# Reading a minibinder's interface with an ADF-H domain

The starting design was a 77-residue minibinder modelled against an ADF-H domain-containing protein from Petrosaviidae, possibly one domain of a longer chain.

Target: MANAASGMAVDDDCKRRFLELKAKRTHRFIIYRIDEKKKMVVVEQVGKPVLGYDDFAASLPANECRYAIFDYDFVTEENCQKSKIFFIACCMMCVNEGLLTRRA

Starting design: QLLRRRRYRIGGGYSVTATIYPLPGRKNRYLIIFTPDDDLSPEEKFDLFIIIIARLYQLSKRGLFTEEEFDEFLRSQ

In silico complex, binder last:
Amino acid sequence: MANAASGMAVDDDCKRRFLELKAKRTHRFIIYRIDEKKKMVVVEQVGKPVLGYDDFAASLPANECRYAIFDYDFVTEENCQKSKIFFIACCMMCVNEGLLTRRA
Amino acid sequence: QLLRRRRYRIGGGYSVTATIYPLPGRKNRYLIIFTPDDDLSPEEKFDLFIIIIARLYQLSKRGLFTEEEFDEFLRSQ
């Protein structure tokens, strides 16, 4: 229901899609965006399970922020198939003294 | 390609690891991957995700933000 931290609303479909992914693994990723007129988080796109990271990355707009849940499949050293859910934000950041200097 | 990786506490004790990657060929564009602790319920994970979105949205309204602003704003609240 409430996102008390920001006053931002959350469309009911956002939670439903996430819970479907958790329960049935019906999606590879869910992309969310913010509807700024309504100050509401909404689902923008859902990726089918056959898709991968490259398909997710191709879905991101060039100059806008997006937020996503991604179900990542991998194989452990013991040859066990596993999956893990990541929260992903694609954001605009200033990479000046802090990040670039630290890496260079 | 990993730019940095740090752990944060959000929402009164939930921990999340944030890993930042620059997007190649895109100026000032980054991918931030958050890994929540595995012991959270699905509902808790979703609530945490919404908190992260809200904080990043508020921070982004200031324009471009630095690593220190990211760290500080993510820890506050």

The binder's third strand paired with the target's F87–C91 strand through backbone hydrogen bonds. Its first helix laid F46, F49, I53 and Y57 across a largely nonpolar surface that included the target's V10, F18, I34, Y67 and F87. The loop after that helix met the target's M92–C94.

All structures and changes in binding here were computed, not measured. Each candidate was made from the running best, initially the starting design, and its replacements were carried forward only if predicted binding improved. Replaced residues always belong to the binder.

## R29→V/Y30→D

In the third strand, R29 hydrogen-bonded to the target's backbone at P61, A62 and E64, while Y30 rested on the target's M93 and V95. The variant was predicted to bind about as well as the running best. Valine lost those bonds, but the binder's R26 gained others nearby, perhaps compensating. D30 kept the backbone pairing with the target's C91.

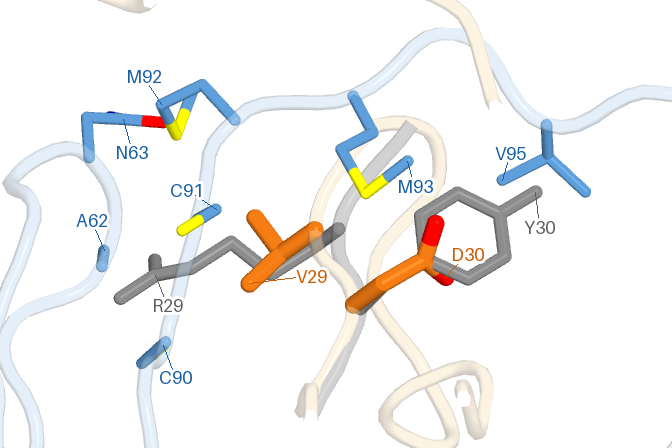
R29→V/Y30→D near the target's A62, C91, M93 and V95, with old side chains gray, new ones orange and target residues blue. Each close-up shows one of several predicted models, with close polar atoms joined by dashes; the discussion ignores those that don't recur across predictions.

## R29→V/T35→I

The same R29 replacement came with one at T35, which lay against the target's F86. With both in place, predicted binding stayed level. I35 added contact with the target's K84, while V29 only grazed the surface. Arginine's hydrogen bonds again looked dispensable.

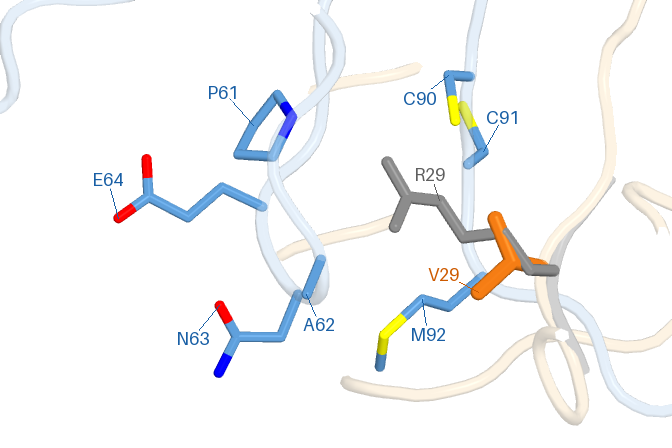
R29→V beside the target's P61–E64 and C90–M92.

## I32→K/K45→R

Strand residue I32 paired with the target's A89 and touched its C91; helix residue K45 sat near the target's like-charged K22. The pair seemed inconsequential for predicted binding. K32 kept the pairing and R45 reached the target's F87, but the binder's F65 lost its backbone bond to the target's C94. Gains and losses may have cancelled.

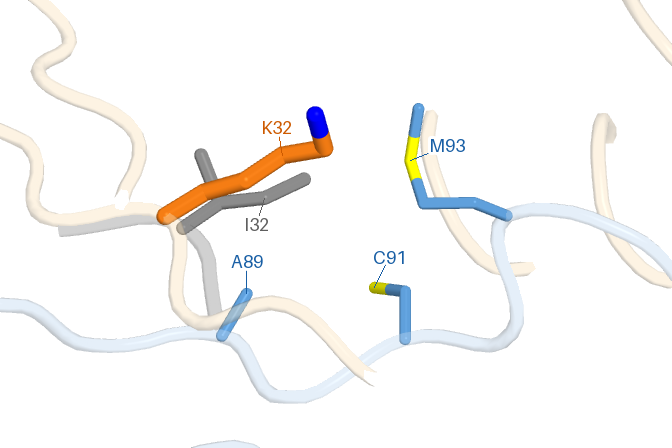
I32→K with the target's A89, C91 and M93.

## R29→M/F49→I

Alongside the loop-binding R29, this candidate changed F49, which nestled among the target's Y32, Y67, A68, I69 and F87. It was computed to be as good a binder as the running best. M29 traded hydrogen bonds for packing. I49 touched the target's F18, I69 and F87, and the binder's I53 also reached that F87, possibly making up for the missing ring.

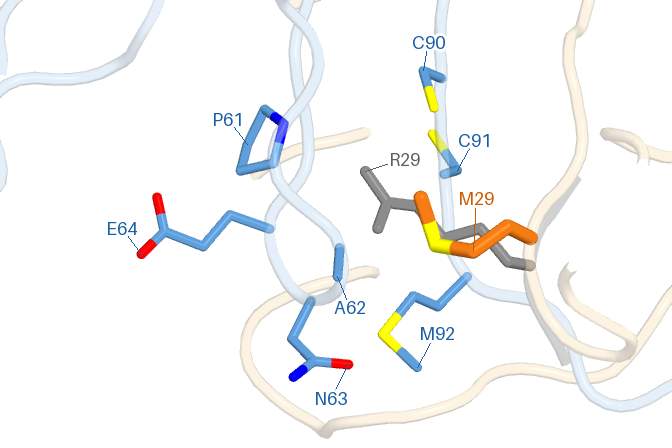
R29→M beside the target's A62, E64 and M92.

## R29→H/Q58→M

R29, with its bonds to the target's P61–E64 loop, was replaced together with helix residue Q58, which skimmed the target's S6. Modelled binding held steady. H29 retained a bond to the target's A62 and M58 settled against its S6, apparently too peripheral a contact to matter.

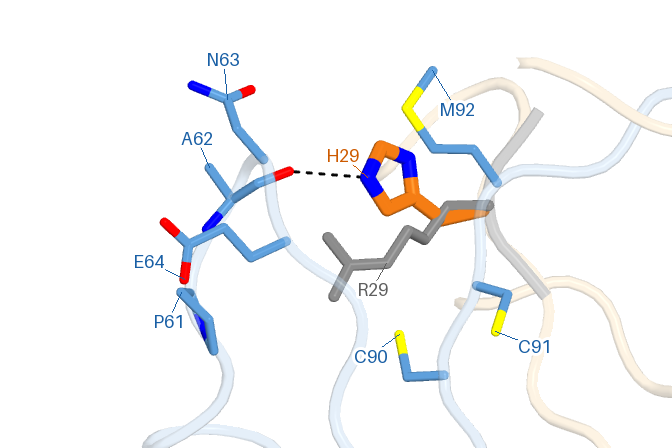
R29→H near the target's P61, A62 and M92.

## P36→Q/L64→W

Both positions were in loops, P36 against the target's F87 and L64 against its M92, M93 and C94. The replacements appeared neutral in the prediction. Q36 found no lasting partner, and W64 touched only the target's M92 and C94. The extra bulk seemed to buy nothing.

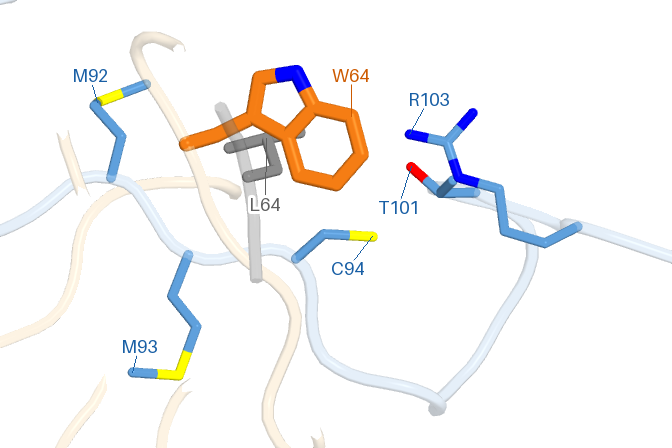
L64→W with the target's M92, M93 and C94.

## F49→M/I50→V

In the first helix, F49 occupied the patch around the target's I69 and F87, and I50 touched the target's N3 and V10. The variant's predicted binding matched the running best. M49 held on to the target's Y32, I69 and F87, and V50 to its V10. Staying hydrophobic was probably enough here.

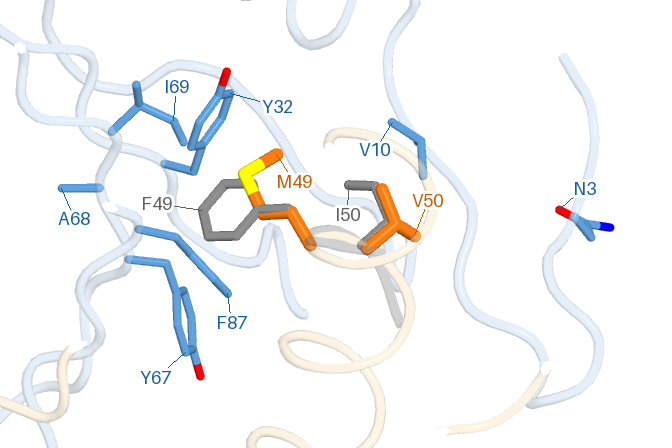
F49→M/I50→V among the target's V10, Y32, I69 and F87.

## F46→Y/L56→I

Along the same helix, F46 covered the target's V10, C14, K15 and F18, and L56 met the target's Y67. With these replacements, computed binding barely moved. Y46 added a hydrogen bond to the target's K15 backbone but left its V10, while I56 kept leucine's partner. An exposed hydrogen bond often gains little, since it replaces one to water.

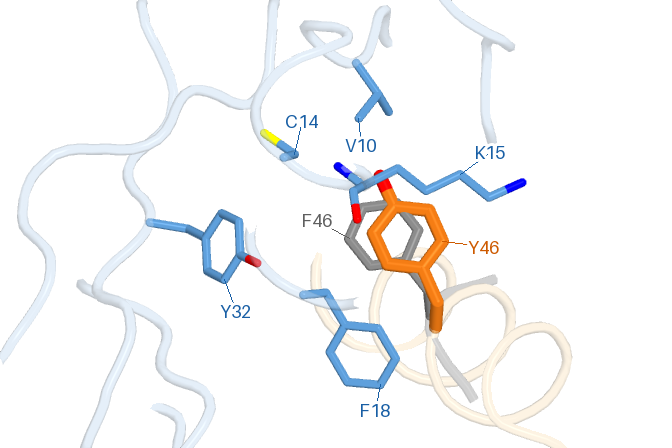
F46→Y against the target's V10, C14, K15 and F18.

## P42→D/F49→I

P42, early in the first helix, leaned on the target's K22, and F49 sat in the nonpolar patch by the target's I69. The combination looked inconsequential for modelled binding. D42 formed a salt bridge with that lysine, and I49 packed as it had earlier. Since I49 had already appeared in a level candidate, the bridge probably added little.

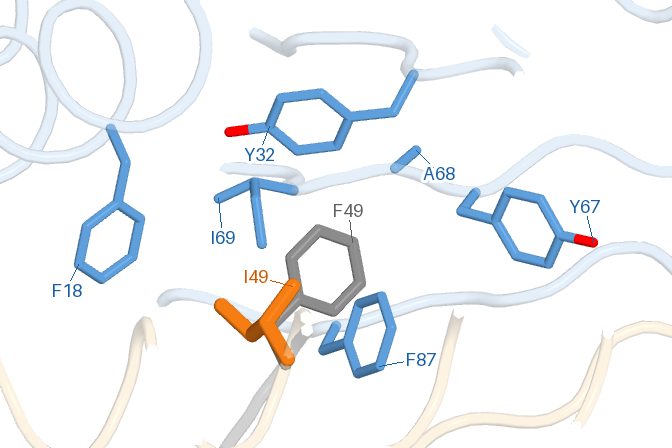
F49→I among the target's F18, Y67, I69 and F87.

## F49→V/Y57→R

This candidate changed the F49 ring and also Y57, which lay farther along the helix on the target's M8, I34 and E36. It was expected to bind on a par with the running best. V49 still reached the target's I69 and F87. R57 lost the target's M8 but formed a salt bridge with its E36, perhaps an even trade.

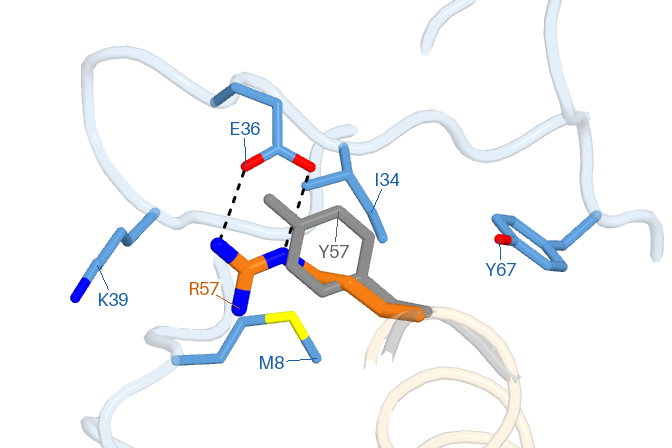
Y57→R near the target's M8, I34 and E36.

## I20→R/E67→D

I20, in the second strand, touched the target's M93; E67, in the second helix, had no stable partner. Predicted binding stayed where it was. R20 kept the methionine contact, plausibly through its aliphatic stem, and D67, still acidic, only brushed the target's M93 and V95.

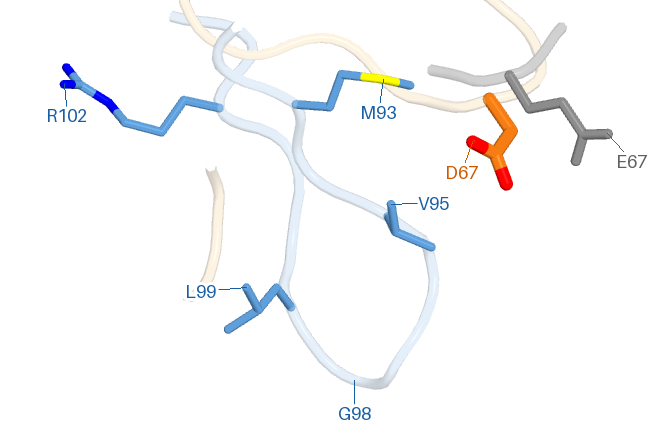
E67→D near the target's M93 and V95.

## L3→Y/N28→K

L3, in the first strand, grazed the target's V95, and loop residue N28 made a backbone bond with the target's M93. The pair seemed to make no difference to computed binding. Y3 made fuller contact with the valine, and K28 preserved the bond, which does not involve the side chain.

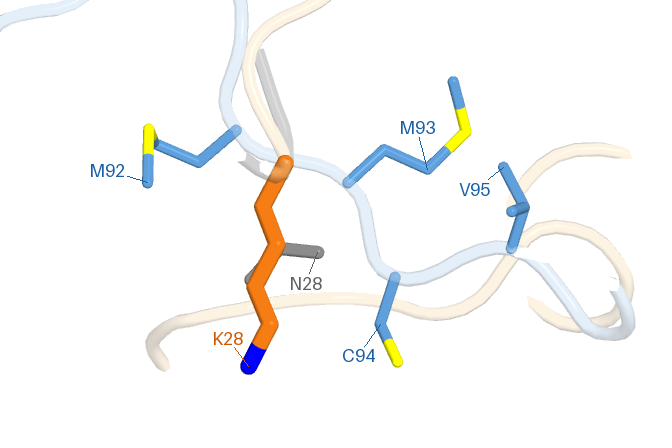
N28→K alongside the target's M92–V95.

## L2→V/Y30→F

L2 had no regular target contact, whereas Y30 paired with the target's C91 and covered its M93 and V95. The variant was modelled as an equally good binder. V2 stayed clear and F30 reproduced tyrosine's contacts, suggesting that the hydroxyl contributed little.

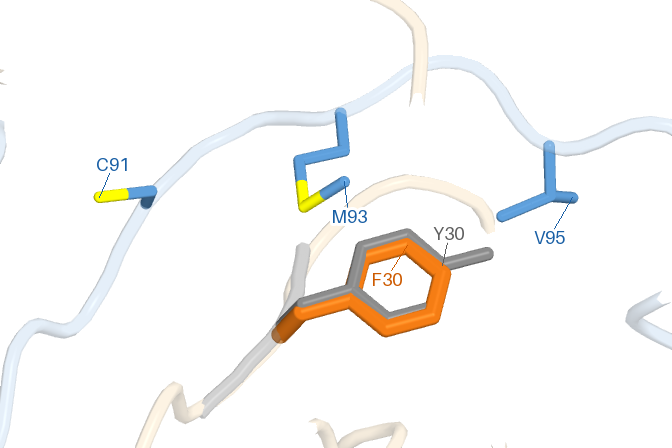
Y30→F with the target's C91, M93 and V95.

## F46→E/L56→I

F46 lay on the target's V10, C14, K15 and F18, and L56 on its Y67. With both replaced, predicted binding remained level. E46 gave up the target's V10 and C14 but formed a salt bridge with its K15, while I56 additionally reached its A89. Charge pairing may have offset the lost ring.

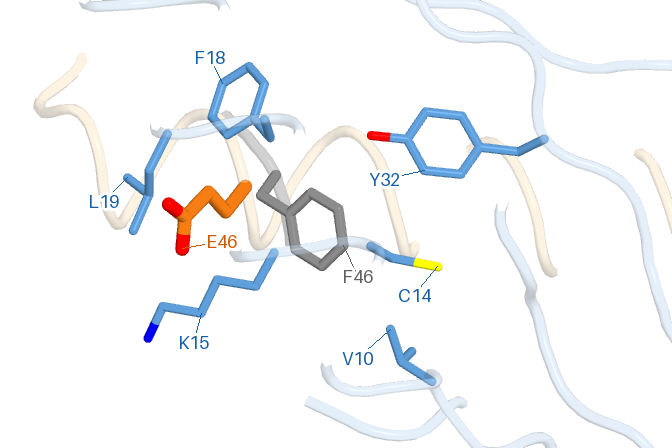
F46→E near the target's C14, K15 and F18.

## I32→T/Q58→A

I32 bonded to the target's A89 backbone and leaned on its C91, while Q58 scarcely reached its S6. The replacements appeared immaterial to modelled binding. Both side-chain contacts disappeared, but T32 kept the strand pairing, which was probably this position's main contribution.

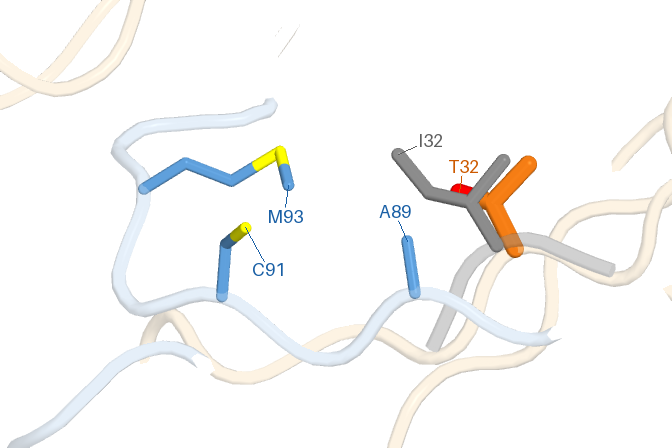
I32→T beside the target's A89, C91 and M93.

## L64→P/E67→L

Loop residue L64 touched the target's M92–C94, and E67, just beyond it, had no steady contact. This variant was predicted to be a better binder and displaced the starting design as the running best. L67 packed against the target's M93 and V95, P64 kept its M92 and M93, and the binder's F65 gained a backbone bond to that M92. Leucine suits this greasy patch better than an acid, and proline may have stiffened the loop, but neither was tested alone.

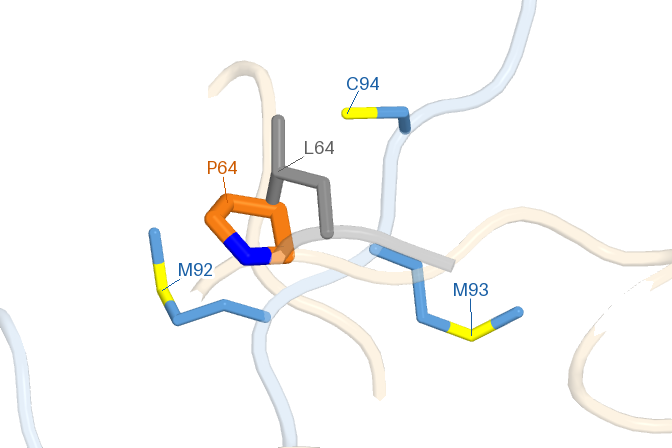
L64→P against the target's M92, M93 and C94.

## L23→F/K27→R

In the loop before the third strand, L23 lightly touched the target's Y53, L60 and C90, and K27 had no consistent partner. With these added, computed binding stayed level, so neither was kept. F23 packed on the target's A57, L60 and C90, while R27 remained unengaged. The contacts do not explain why the extra packing brought no gain.

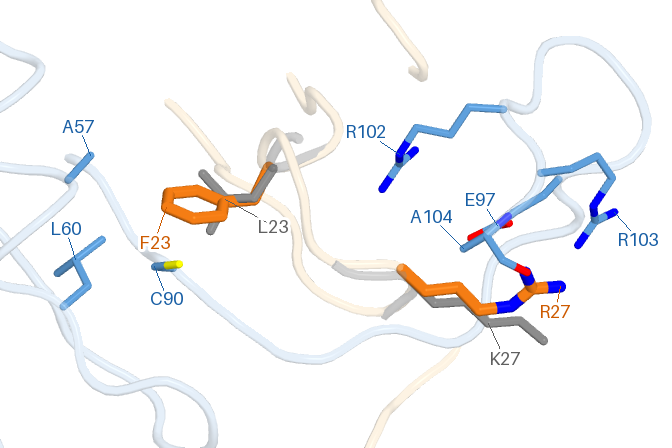
L23→F/K27→R with the target's A57, L60, C90 and R102.

## L3→F/S60→G

In the running best, L3 now rested on the target's V95, while S60, in the first helix, skimmed the target's C65 and Y67. The pair seemed favorable to predicted binding, and both were carried forward. F3 reached the target's V95 and L99; G60 made no lasting contact. Elsewhere, the binder's D47 formed a salt bridge with the target's K15, and the binder's K45 no longer crowded the target's K22.

Wider nonpolar coverage or a small shift of the helix could be responsible. Tyrosine at position 3 had come in a level candidate, though with different accompanying residues, so a ring alone may not explain it.

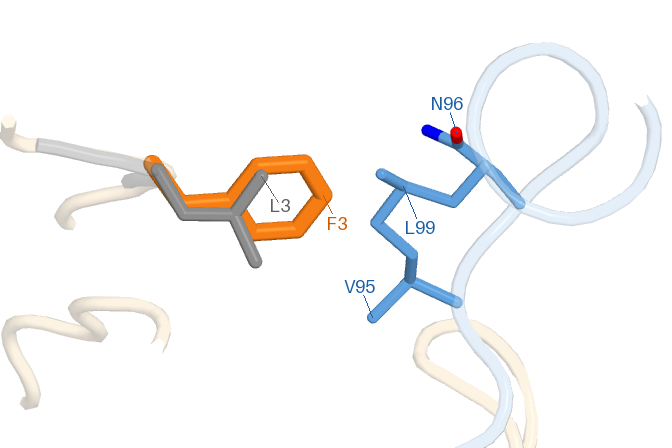
L3→F near the target's V95, N96 and L99.

## R29→Q/P36→F

R29 still bonded to the target's P61, A62 and E64 backbone and touched its M92, while P36 met the target's F87. The variant was computed to bind better than the running best, and both replacements were kept. Q29 retained the bonds to the target's P61 and E64 and packed on its C90 and M92. F36 put an aromatic ring against the target's F87.

Valine, methionine and histidine at position 29 had all appeared in level candidates, which hints that F36 mattered. Glutamine may also have fitted especially well, and the two effects were not separated.

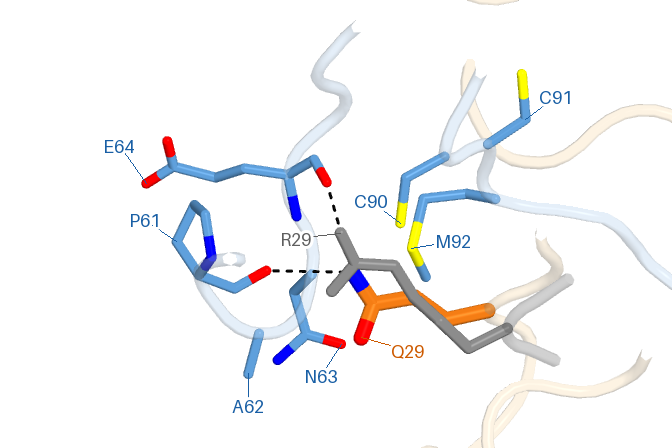
R29→Q beside the target's P61, E64, C90 and M92.

## The overall best design

The last candidate was the best overall, carrying L3→F/R29→Q/P36→F/S60→G/L64→P/E67→L. It was predicted to bind far better than the starting design, with a confidently modelled interface.

Final design: QLFRRRRYRIGGGYSVTATIYPLPGRKNQYLIIFTFDDDLSPEEKFDLFIIIIARLYQLGKRGPFTLEEFDEFLRSQ

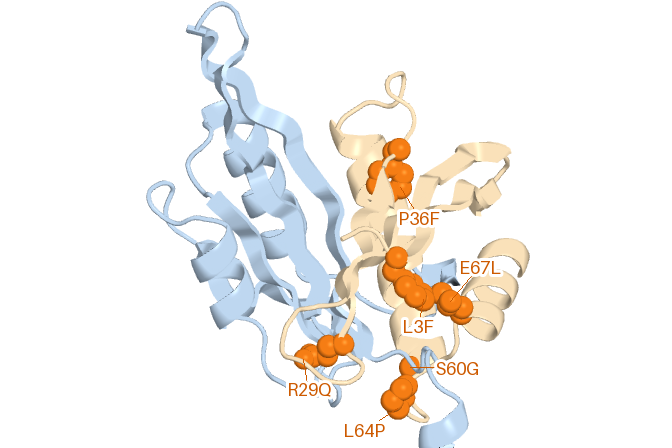
The final complex, with the target pale blue, the binder pale orange and side chains that differ from the start as orange spheres.

## What this target wants from a binder

The predictions favored keeping the backbone pairing of binder positions 30, 32 and 34 with the target's C91, A89 and F87, then adding hydrophobic cover at both ends. At one end, the binder's F3, P64, F65 and L67 gathered around the target's M92–V95. At the other, the binder's F36 met the target's F87. Position 29 did not need a positive charge: neutral glutamine could still bond to the target's loop backbone.

Along the binder's first helix, the models supported hydrophobic residues at 49, 50, 53 and 56, though position 49 did not need a ring. Aromatics suited 46 and 57, where charged residues facing an opposite charge were also tolerated.

No candidate was predicted to be clearly worse, so the cautions concern missed gains. The predictions argued against leaving an acid at binder position 67, or relying on surface salt bridges, extra bulk at 64 or conservative swaps. Every gain came from paired replacements, so these preferences are best read as combinations.